Target, bacterial translation initiation factor eIF-2B: MKAQEVIQRIAAMEVRGGSAIGRAAVQALALAVAEYDGRDHADLRARLERTGQELLRLTPVMATVASAARGATQLLEDRIAAGASLNDIKAAFETWARDESRRSEERLDRLAEYGANVIQDGATVMTHSLSDSVLRTLRAVARQRKSIQVIASESRPLFEGRRTLEAASELGFSSQLIPDAAMASRVKDATLALVGADAILPSGAFVNKTGTCLLALAADRFGVPLYVAAETTKVDPRTIEGHPPILGERSPEELIRGWTLPRGVTVWNRFFELTPGELVEAYITEAGLVGPGSIGVFRQMGAHT

Starting design, a 69-residue minibinder: MSEKQKILLELLKFLHEYKIKFFKSGGKNPEKHREIRKLIYELEKEIFEELIKDEDNEDLKEILIKIFN

Modelled complex:
Amino acid sequence: MKAQEVIQRIAAMEVRGGSAIGRAAVQALALAVAEYDGRDHADLRARLERTGQELLRLTPVMATVASAARGATQLLEDRIAAGASLNDIKAAFETWARDESRRSEERLDRLAEYGANVIQDGATVMTHSLSDSVLRTLRAVARQRKSIQVIASESRPLFEGRRTLEAASELGFSSQLIPDAAMASRVKDATLALVGADAILPSGAFVNKTGTCLLALAADRFGVPLYVAAETTKVDPRTIEGHPPILGERSPEELIRGWTLPRGVTVWNRFFELTPGELVEAYITEAGLVGPGSIGVFRQMGAHT
Amino acid sequence: MSEKQKILLELLKFLHEYKIKFFKSGGKNPEKHREIRKLIYELEKEIFEELIKDEDNEDLKEILIKIFN
């Protein structure tokens, strides 16, 4: 597979979820280095930078993509400073990509066990959107031979909730689809709410699919605990640099497809939103449960340009 | 670690234990649960602000993990 093919899959939303997109970004960066057929370190550096910027442009809110790009830059600079040959650099990137993928999988496995331990047999779990950390938690619940109900909003405009329910149904869980607007009506019947995150700020606020803040507010009103399943690598490395998260706009066409937009009507289509940390019961991480007020101790350190 | 930092961590331990016991007692008072959760959140923020540094703080990570787990 070529680097551009991986990038195109991310752009086409064929790779979904912050953890999976982060792994794909690492793969694309390593492939870009492997595909390089020149001899010039400065030219290789420029090509790696372009690949990283393209990934960030496609997924500006993803903390894992920012971390992948930063890690790739650091790896390249370390190898150049050490006097490594081009072949040694290519081998280092192949090893880096394998190790990052393995570590990502291991973190998700540990996180999933901690998540499953929070979920009691007979629980009703309400969720929104699609998250690899949530799905792996549900798989761990099934491995523990627990029986639960899953309620998922459809997650307009791209219907990520359908994929979550397909996975829950395959695990044998009783499952229910609701419209996004019904989250407040249904959350009071849940034992807990469980979502993922694409980025976490040191304040404990987190970025996730639009609708997450609505679920969080409703859960808070009815005293239903909200857990956020996210690896510590989701603590935004750009916040260490003093940059706020970028919550990018998406095409109006995702909302209006098949509708003739009336004159004077504008479209506001944000796929991601920020949810306050005070609404979070706990982050479920590979390190265990972590409070939202102190999650910032896990912020990632990295190269700065 | 300063005396203020030690006191804040002991308060965090106490409040978390209280929340766990109250929450596990059946969860019949959602308003109290929410109140305690928000107090814990504010206390955690104060602890983090007291210890804000550019450096990795592995000791603080371990302490916070033990309190919540």
């Amino acid at each position: 597979m070529k680097a551009q093919e991986v990038i195109q899959r991310i752009a086409a939303m064929e790779v979904r979820g912050g953890s999976a997109i982060g792994r794909a970004a690492v793969q694309a960066l390593a492939l870009a280095v492997a595909e390089y057929d020149g001899r010039d370190h400065a030219d290789l550096r420029a090509r790696l930078e372009r690949t990283g910027q393209e990934l960030l442009r496609l997924t500006p809110v993803m903390a894992t993509v920012a971390s992948a790009a930063r890690g790739a830059t650091q790896l390249l600079e370390d190898r150049i400073a050490a006097g490594a040959s081009l072949n040694d650099i290519k081998a280092a990137f192949e090893t880096w990509a394998r190790d990052e993928s393995r570590r990502s999988e291991e973190r998700l496995d540990r996180l999933a066990e901690y998540g499953a331990n929070v979920i009691q047999d007979g629980a009703t779990v309400m969720t929104h959107s699609l998250s690899d950390s949530v799905l792996r938690t549900l798989r761990a619940v099934a491995r523990q031979r627990k029986s639960i109900q899953v309620i998922a909003s459809e997650s307009r405009p791209l219907f990520e909730g359908r994929r979550t329910l397909e996975a829950a149904s395959e695990l044998g869980f009783s499952s229910q689809l609701i419209p996004d607007a019904a989250m407040a009506s249904r959350v009071k019947d849940a034992t807990l709410a469980l979502v993922g995150a694409d980025a976490i700020l040191p304040s404990g606020a987190f970025v996730n699919k639009t609708g997450t803040c609505l679920l969080a507010l409703a859960a808070d009103r009815f005293g239903v605990p909200l857990y956020v399943a996210a690896e510590t690598t989701k603590v935004d490395p750009r916040t260490i640099e003093g940059h706020p998260p970028i919550l990018g706009e998406r095409s109006p066409e995702e909302l209006i497809r098949g509708w003739t937009l009336p004159r004077g009507v504008t479209v506001w289509n944000r796929f991601f939103e920020l949810t306050p940390g005070e609404l979070v019961e706990a982050y479920i991480t590979e390190a265990g449960l972590v409070g939202p007020g102190s999650i910032g101790v896990f912020r990632q350190m990295g190269a700065h340009t | 670690m300063s005396e203020k930092q030690k006191i804040l961590l002991e308060l965090l331990k106490f409040l978390h234990e209280y929340k766990i016991k109250f929450f596990k007692s059946g969860g019949k008072n959602p308003e109290k649960h929410r109140e305690i959760r928000k107090l814990i959140y504010e206390l955690e923020k104060e602890i983090f602000e007291e210890l804000i540094k550019d450096e990795d703080n592995e000791d603080l990570k371990e302490i916070l993990i033990k309190i919540f787990n």

The site lay toward the target's C-terminus. Binder helix 2 ran from the target's acidic Asp220, Glu278 and Glu281 to its Gly291–Ser294 loop, while helix 3 covered hydrophobic Leu289, Val297 and Phe298. From helix 1, Lys19 formed a salt bridge with target Glu281. All structures and binding outcomes here were predicted, not measured.

## Position 45

The change p.Lys45Arg replaced a helix 2 lysine that only grazed target Gly293. The mutant ranked better and became the baseline. Arg45 hydrogen-bonded to the backbone of target Pro202 and Gly293 and rested against Ser203. Its branched guanidinium probably bridged these loops more readily than lysine's amine.

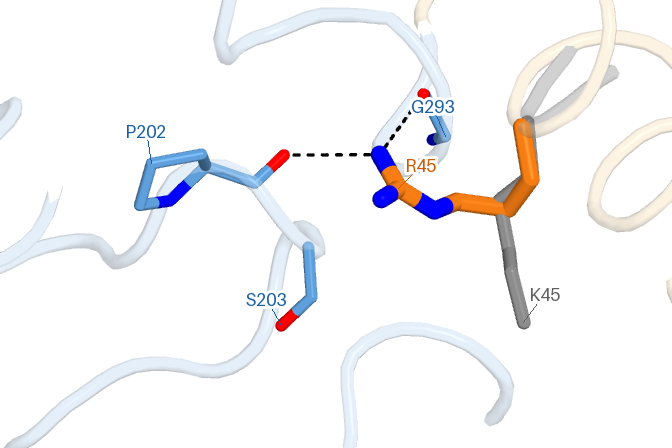
Binder p.Lys45Arg beside target Pro202, Ser203 and Gly293, with the old side chain gray, the new one orange and the target blue. Only one of the repeated predictions is pictured each time, with dashes for its possible hydrogen bonds; the text follows the consensus of the predictions, so the two can differ.

## Positions 27, 44 and 67

In p.Gly27Lys/p.Glu44Gln/p.Ile67Val, only Glu44 had held steady contacts, lying along target Gly291 and hydrogen-bonding to Gly293 and Ser294. Predicted affinity fell, and the baseline stood. Gln44 lost Ser294, Lys27 reached from its loop to the backbone of target Lys188 and Ala190, and Val67 stayed unengaged. Losing that contact or a flexible glycine may have hurt, but neither effect was isolated.

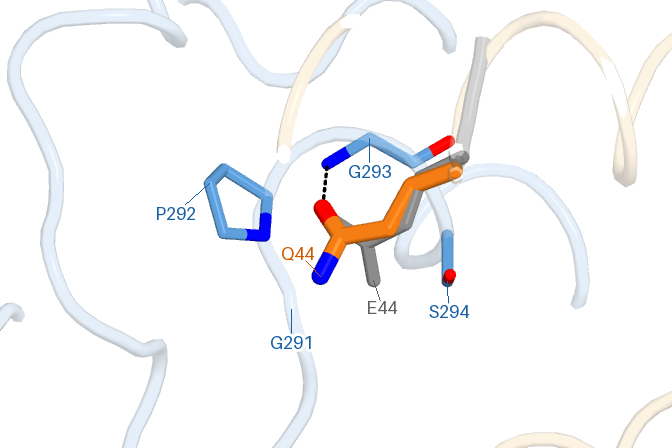
Binder p.Glu44Gln against target Gly291–Ser294.

## Positions 16 and 20

Neither helix 1 residue replaced in p.His16Trp/p.Ile20Arg had touched the target consistently. Predicted affinity rose, and both changes were kept. Trp16 brushed target Glu281, Ala282 and Leu289, while Arg20 found no steady partner. Elsewhere, binder Glu44 gained a hydrogen bond to the target's Ser294 backbone. The larger ring may have helped seat the binder, though such light contacts explain little.

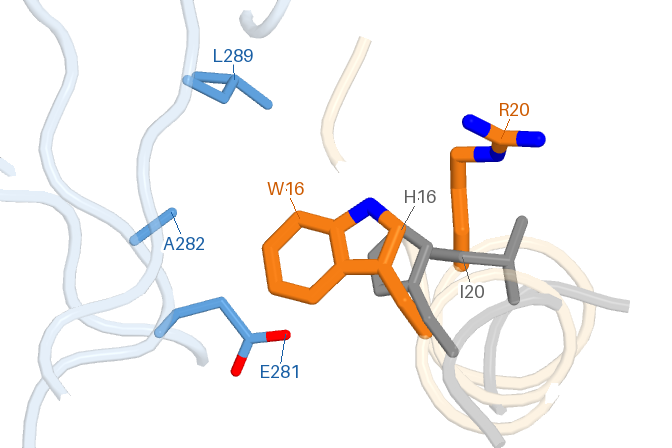
Binder p.His16Trp/p.Ile20Arg near target Glu281, Ala282 and Leu289.

## Positions 38, 64 and 68

Before p.Lys38Arg/p.Leu64Arg/p.Phe68Asn, Lys38 skimmed target Asp220 and Glu278; on helix 3, Leu64 met Ser294 and Val297, and Phe68 covered Leu289–Gly291. This mutant ranked far worse and was dropped. The binder shifted, leaving Arg64 against target Val297, Phe298 and Gln300, with Asn68 hardly reaching Ala287 and Arg38 still peripheral. Putting polar side chains over a hydrophobic patch was the likely cost.

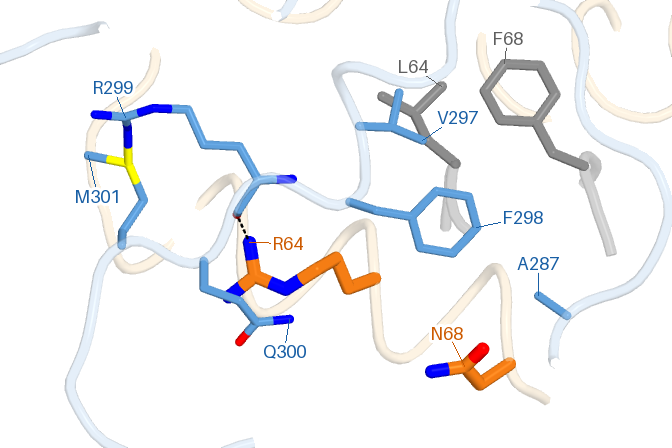
Binder p.Leu64Arg/p.Phe68Asn near target Ala287 and Val297–Met301, with the old binder superimposed on the new pose.

## Positions 52 and 57

The pair p.Ile52Phe/p.Asn57Asp altered residues in faint contact with target Arg299 and Val297, respectively. The ranking hardly moved, so neither change was retained. Phe52 remained at the edge of Arg299, and Asp57 made no lasting contact, suggesting that both side chains contributed little.

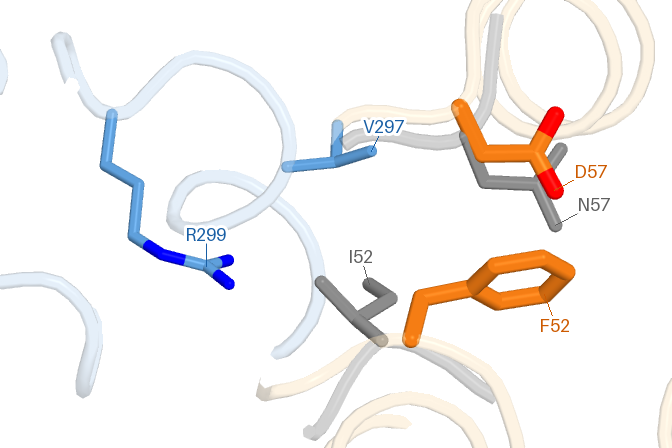
Binder p.Ile52Phe/p.Asn57Asp near target Val297 and Arg299.

## Positions 52, 64 and 68

With p.Ile52Arg/p.Leu64Met/p.Phe68Trp, the changes fell on Ile52 near target Arg299, Leu64 on Ser294 and Val297, and Phe68 on Leu289–Gly291. Together they were expected to hurt, and the baseline was kept. Trp68 added target Ala282, but Met64 lost Val297 and Arg52 had no stable partner. Shape may therefore matter on helix 3 alongside hydrophobicity.

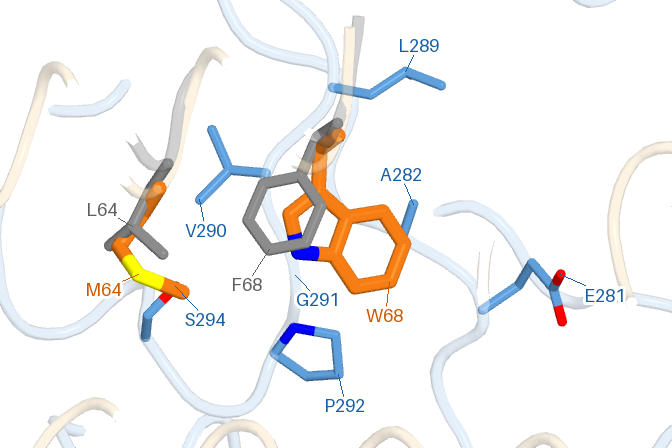
Binder p.Leu64Met/p.Phe68Trp beside target Ala282, Leu289–Pro292 and Ser294.

## Position 44

The single change p.Glu44Tyr removed a glutamate that hydrogen-bonded to the backbone of target Gly293 and Ser294 and to the serine hydroxyl. Predicted affinity fell sharply, so Glu44 stayed. Tyrosine lay against both residues but made none of those bonds, probably because its rigid ring could not position a polar group for this loop.

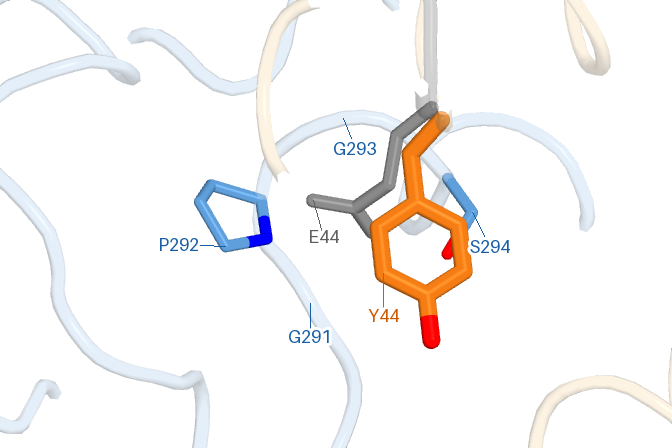
Binder p.Glu44Tyr against target Gly291–Ser294.

## Position 41

In p.Tyr41Phe, the original tyrosine hydrogen-bonded to the target's Ser203 backbone and nestled among Gly277, Glu278, Pro292 and Gly293. The mutant ranked about the same and was not adopted. Phe41 kept the packing without the bond, so the ring appeared to matter more than the hydroxyl.

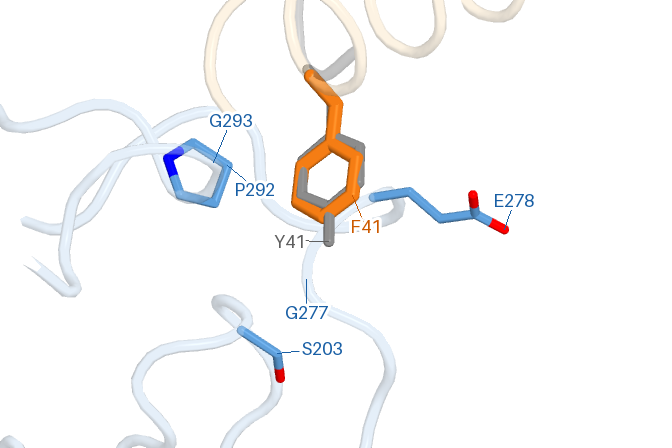
Binder p.Tyr41Phe among target Ser203, Gly277, Glu278, Pro292 and Gly293.

## Positions 33, 44 and 57

Next came p.His33Tyr/p.Glu44Gln/p.Asn57Ile. His33 had touched target Pro225 and hydrogen-bonded to Glu281, Glu44 had held Gly293 and Ser294, and Asn57 had grazed Val297. The combination ranked better and became the baseline.

Tyr33 kept the histidine's contacts and added target Gly223, while Ile57 settled against Val297. Binder Arg20 now formed a salt bridge with target Glu281 and a hydrogen bond with Tyr227. Gln44, unlike in its earlier appearance, preserved the loop's hydrogen bonds, suggesting that they needed no negative charge. Added packing plausibly helped, but no single change could be credited.

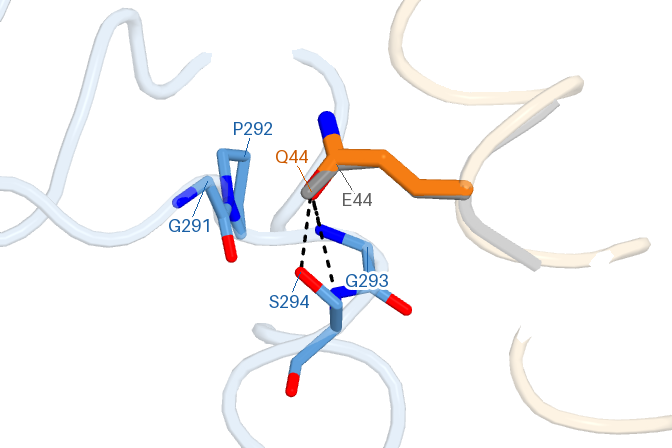
Binder p.Glu44Gln beside target Gly291–Ser294.

## Positions 16 and 30

The mutant p.Trp16Glu/p.Pro30Ala replaced a tryptophan lightly touching target Glu281, Ala282 and Leu289, and a proline resting on Phe222. It ranked far worse and was discarded. Ala30 still met Phe222, but Glu16 made no steady contact and binder Arg20 lost its partners. Glutamate may have been repelled by target Glu281 or diverted Arg20, although losing the proline could also have contributed.

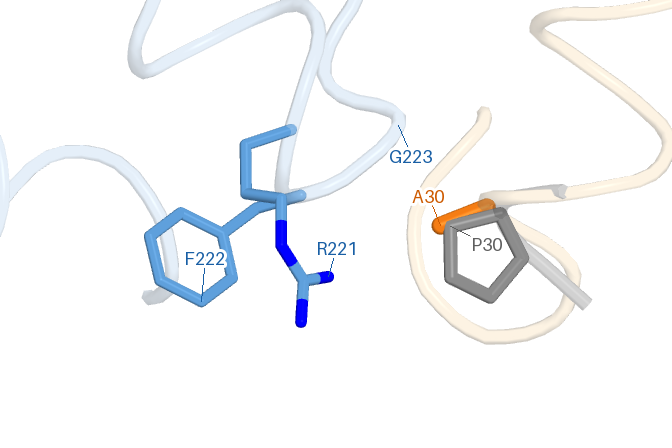
Binder p.Pro30Ala beside target Arg221, Phe222 and Gly223.

## Position 61

On helix 3, p.Lys61Asn shortened a side chain lying across target Val297 and Phe298. Predicted affinity fell, and lysine was retained. Asn61 touched both and added Met301, but binder Arg20 lost its bonds and Gln44 released the target's Ser294 backbone. Lysine's long aliphatic stem may suit this patch better; the local contacts alone did not explain the drop.

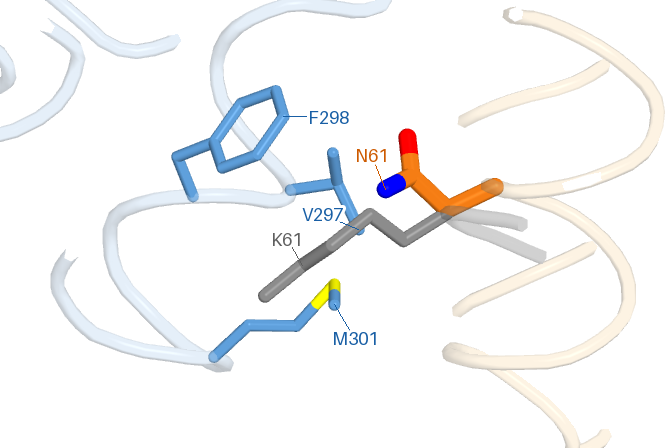
Binder p.Lys61Asn against target Val297, Phe298 and Met301.

## Position 41 again

On the newer baseline, p.Tyr41Phe again removed the hydroxyl bonded to target Ser203. Predicted affinity was essentially unchanged, and Tyr41 stayed. Phenylalanine preserved the ring's contacts, supporting the earlier reading.

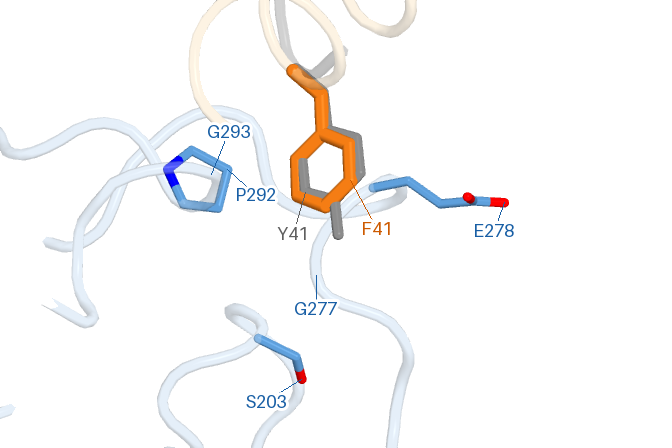
Binder p.Tyr41Phe with target Ser203, Gly277, Glu278, Pro292 and Gly293.

## Position 38

The lysine replaced in p.Lys38His made only glancing contact with target Asp220. The mutant ranked about level with the baseline and was set aside. His38 merely skirted target Asp220 and Glu278, consistent with a position that contributed little.

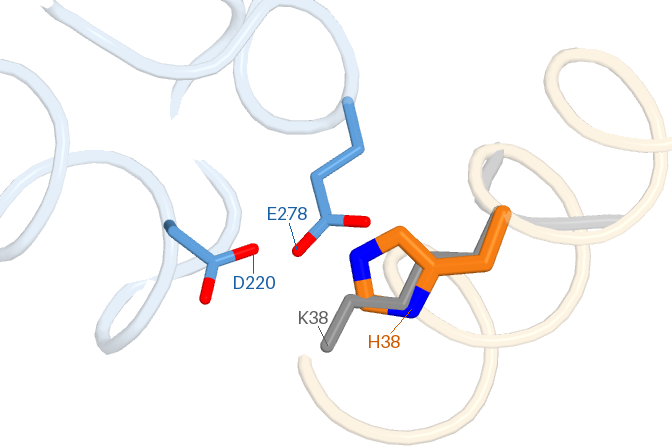
Binder p.Lys38His near target Asp220 and Glu278.

## Positions 41, 52 and 57

In p.Tyr41Ser/p.Ile52Pro/p.Ile57Trp, Tyr41 had spanned target Ser203, Gly277, Glu278, Pro292 and Gly293, Ile52 had brushed Arg299, and Ile57 had leaned on Val297. The mutant ranked worse and was not kept. Ser41 scarcely reached Glu278, Pro52 had no steady contact, and Trp57 met Val297 and Arg299. Binder Arg45 also lost target Pro202 and Ser203. Removing the ring or straining helix 2 with proline could each explain the fall.

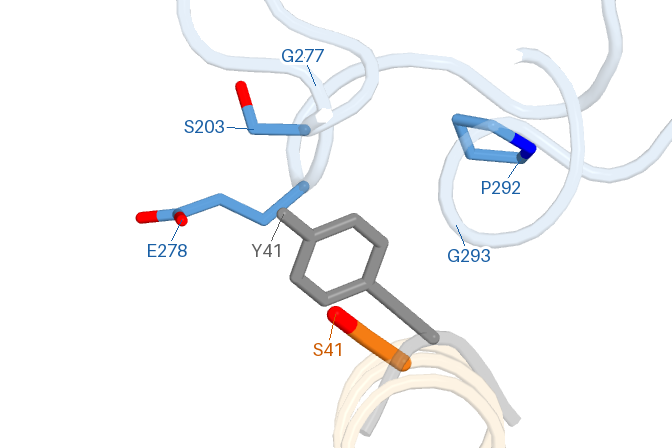
Binder p.Tyr41Ser among target Ser203, Gly277, Glu278, Pro292 and Gly293.

## What the predictions favored

The best design carried p.His16Trp/p.Ile20Arg/p.His33Tyr/p.Glu44Gln/p.Lys45Arg/p.Asn57Ile and ranked far better than the start, with a confidently predicted interface.

Its sequence: MSEKQKILLELLKFLWEYKRKFFKSGGKNPEKYREIRKLIYELQREIFEELIKDEDIEDLKEILIKIFN

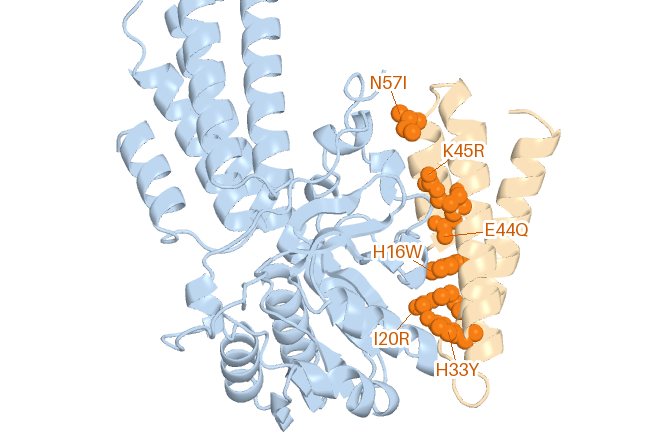
The whole final complex, with the target pale blue, the binder pale orange and side chains differing from the start as orange spheres.

On binder helix 2, the predictions favored an aromatic ring at 41, glutamine or glutamate at 44 and arginine at 45, the latter positions bonding to the target's loop backbone. On helix 3, they favored Leu64, Phe68 and the long Lys61 side chain over the target's hydrophobic patch. Trp16, Arg20 and Tyr33 around target Glu281, and Ile57 on Val297, were supported only in combinations. Binder position 38 and the Tyr41 hydroxyl appeared to offer some freedom.

The predictions disfavored tyrosine at 44 and asparagine at 61. Combined changes also argued, less directly, against polar residues at 64 and 68, an acid at 16, and a small side chain at 41 paired with proline at 52.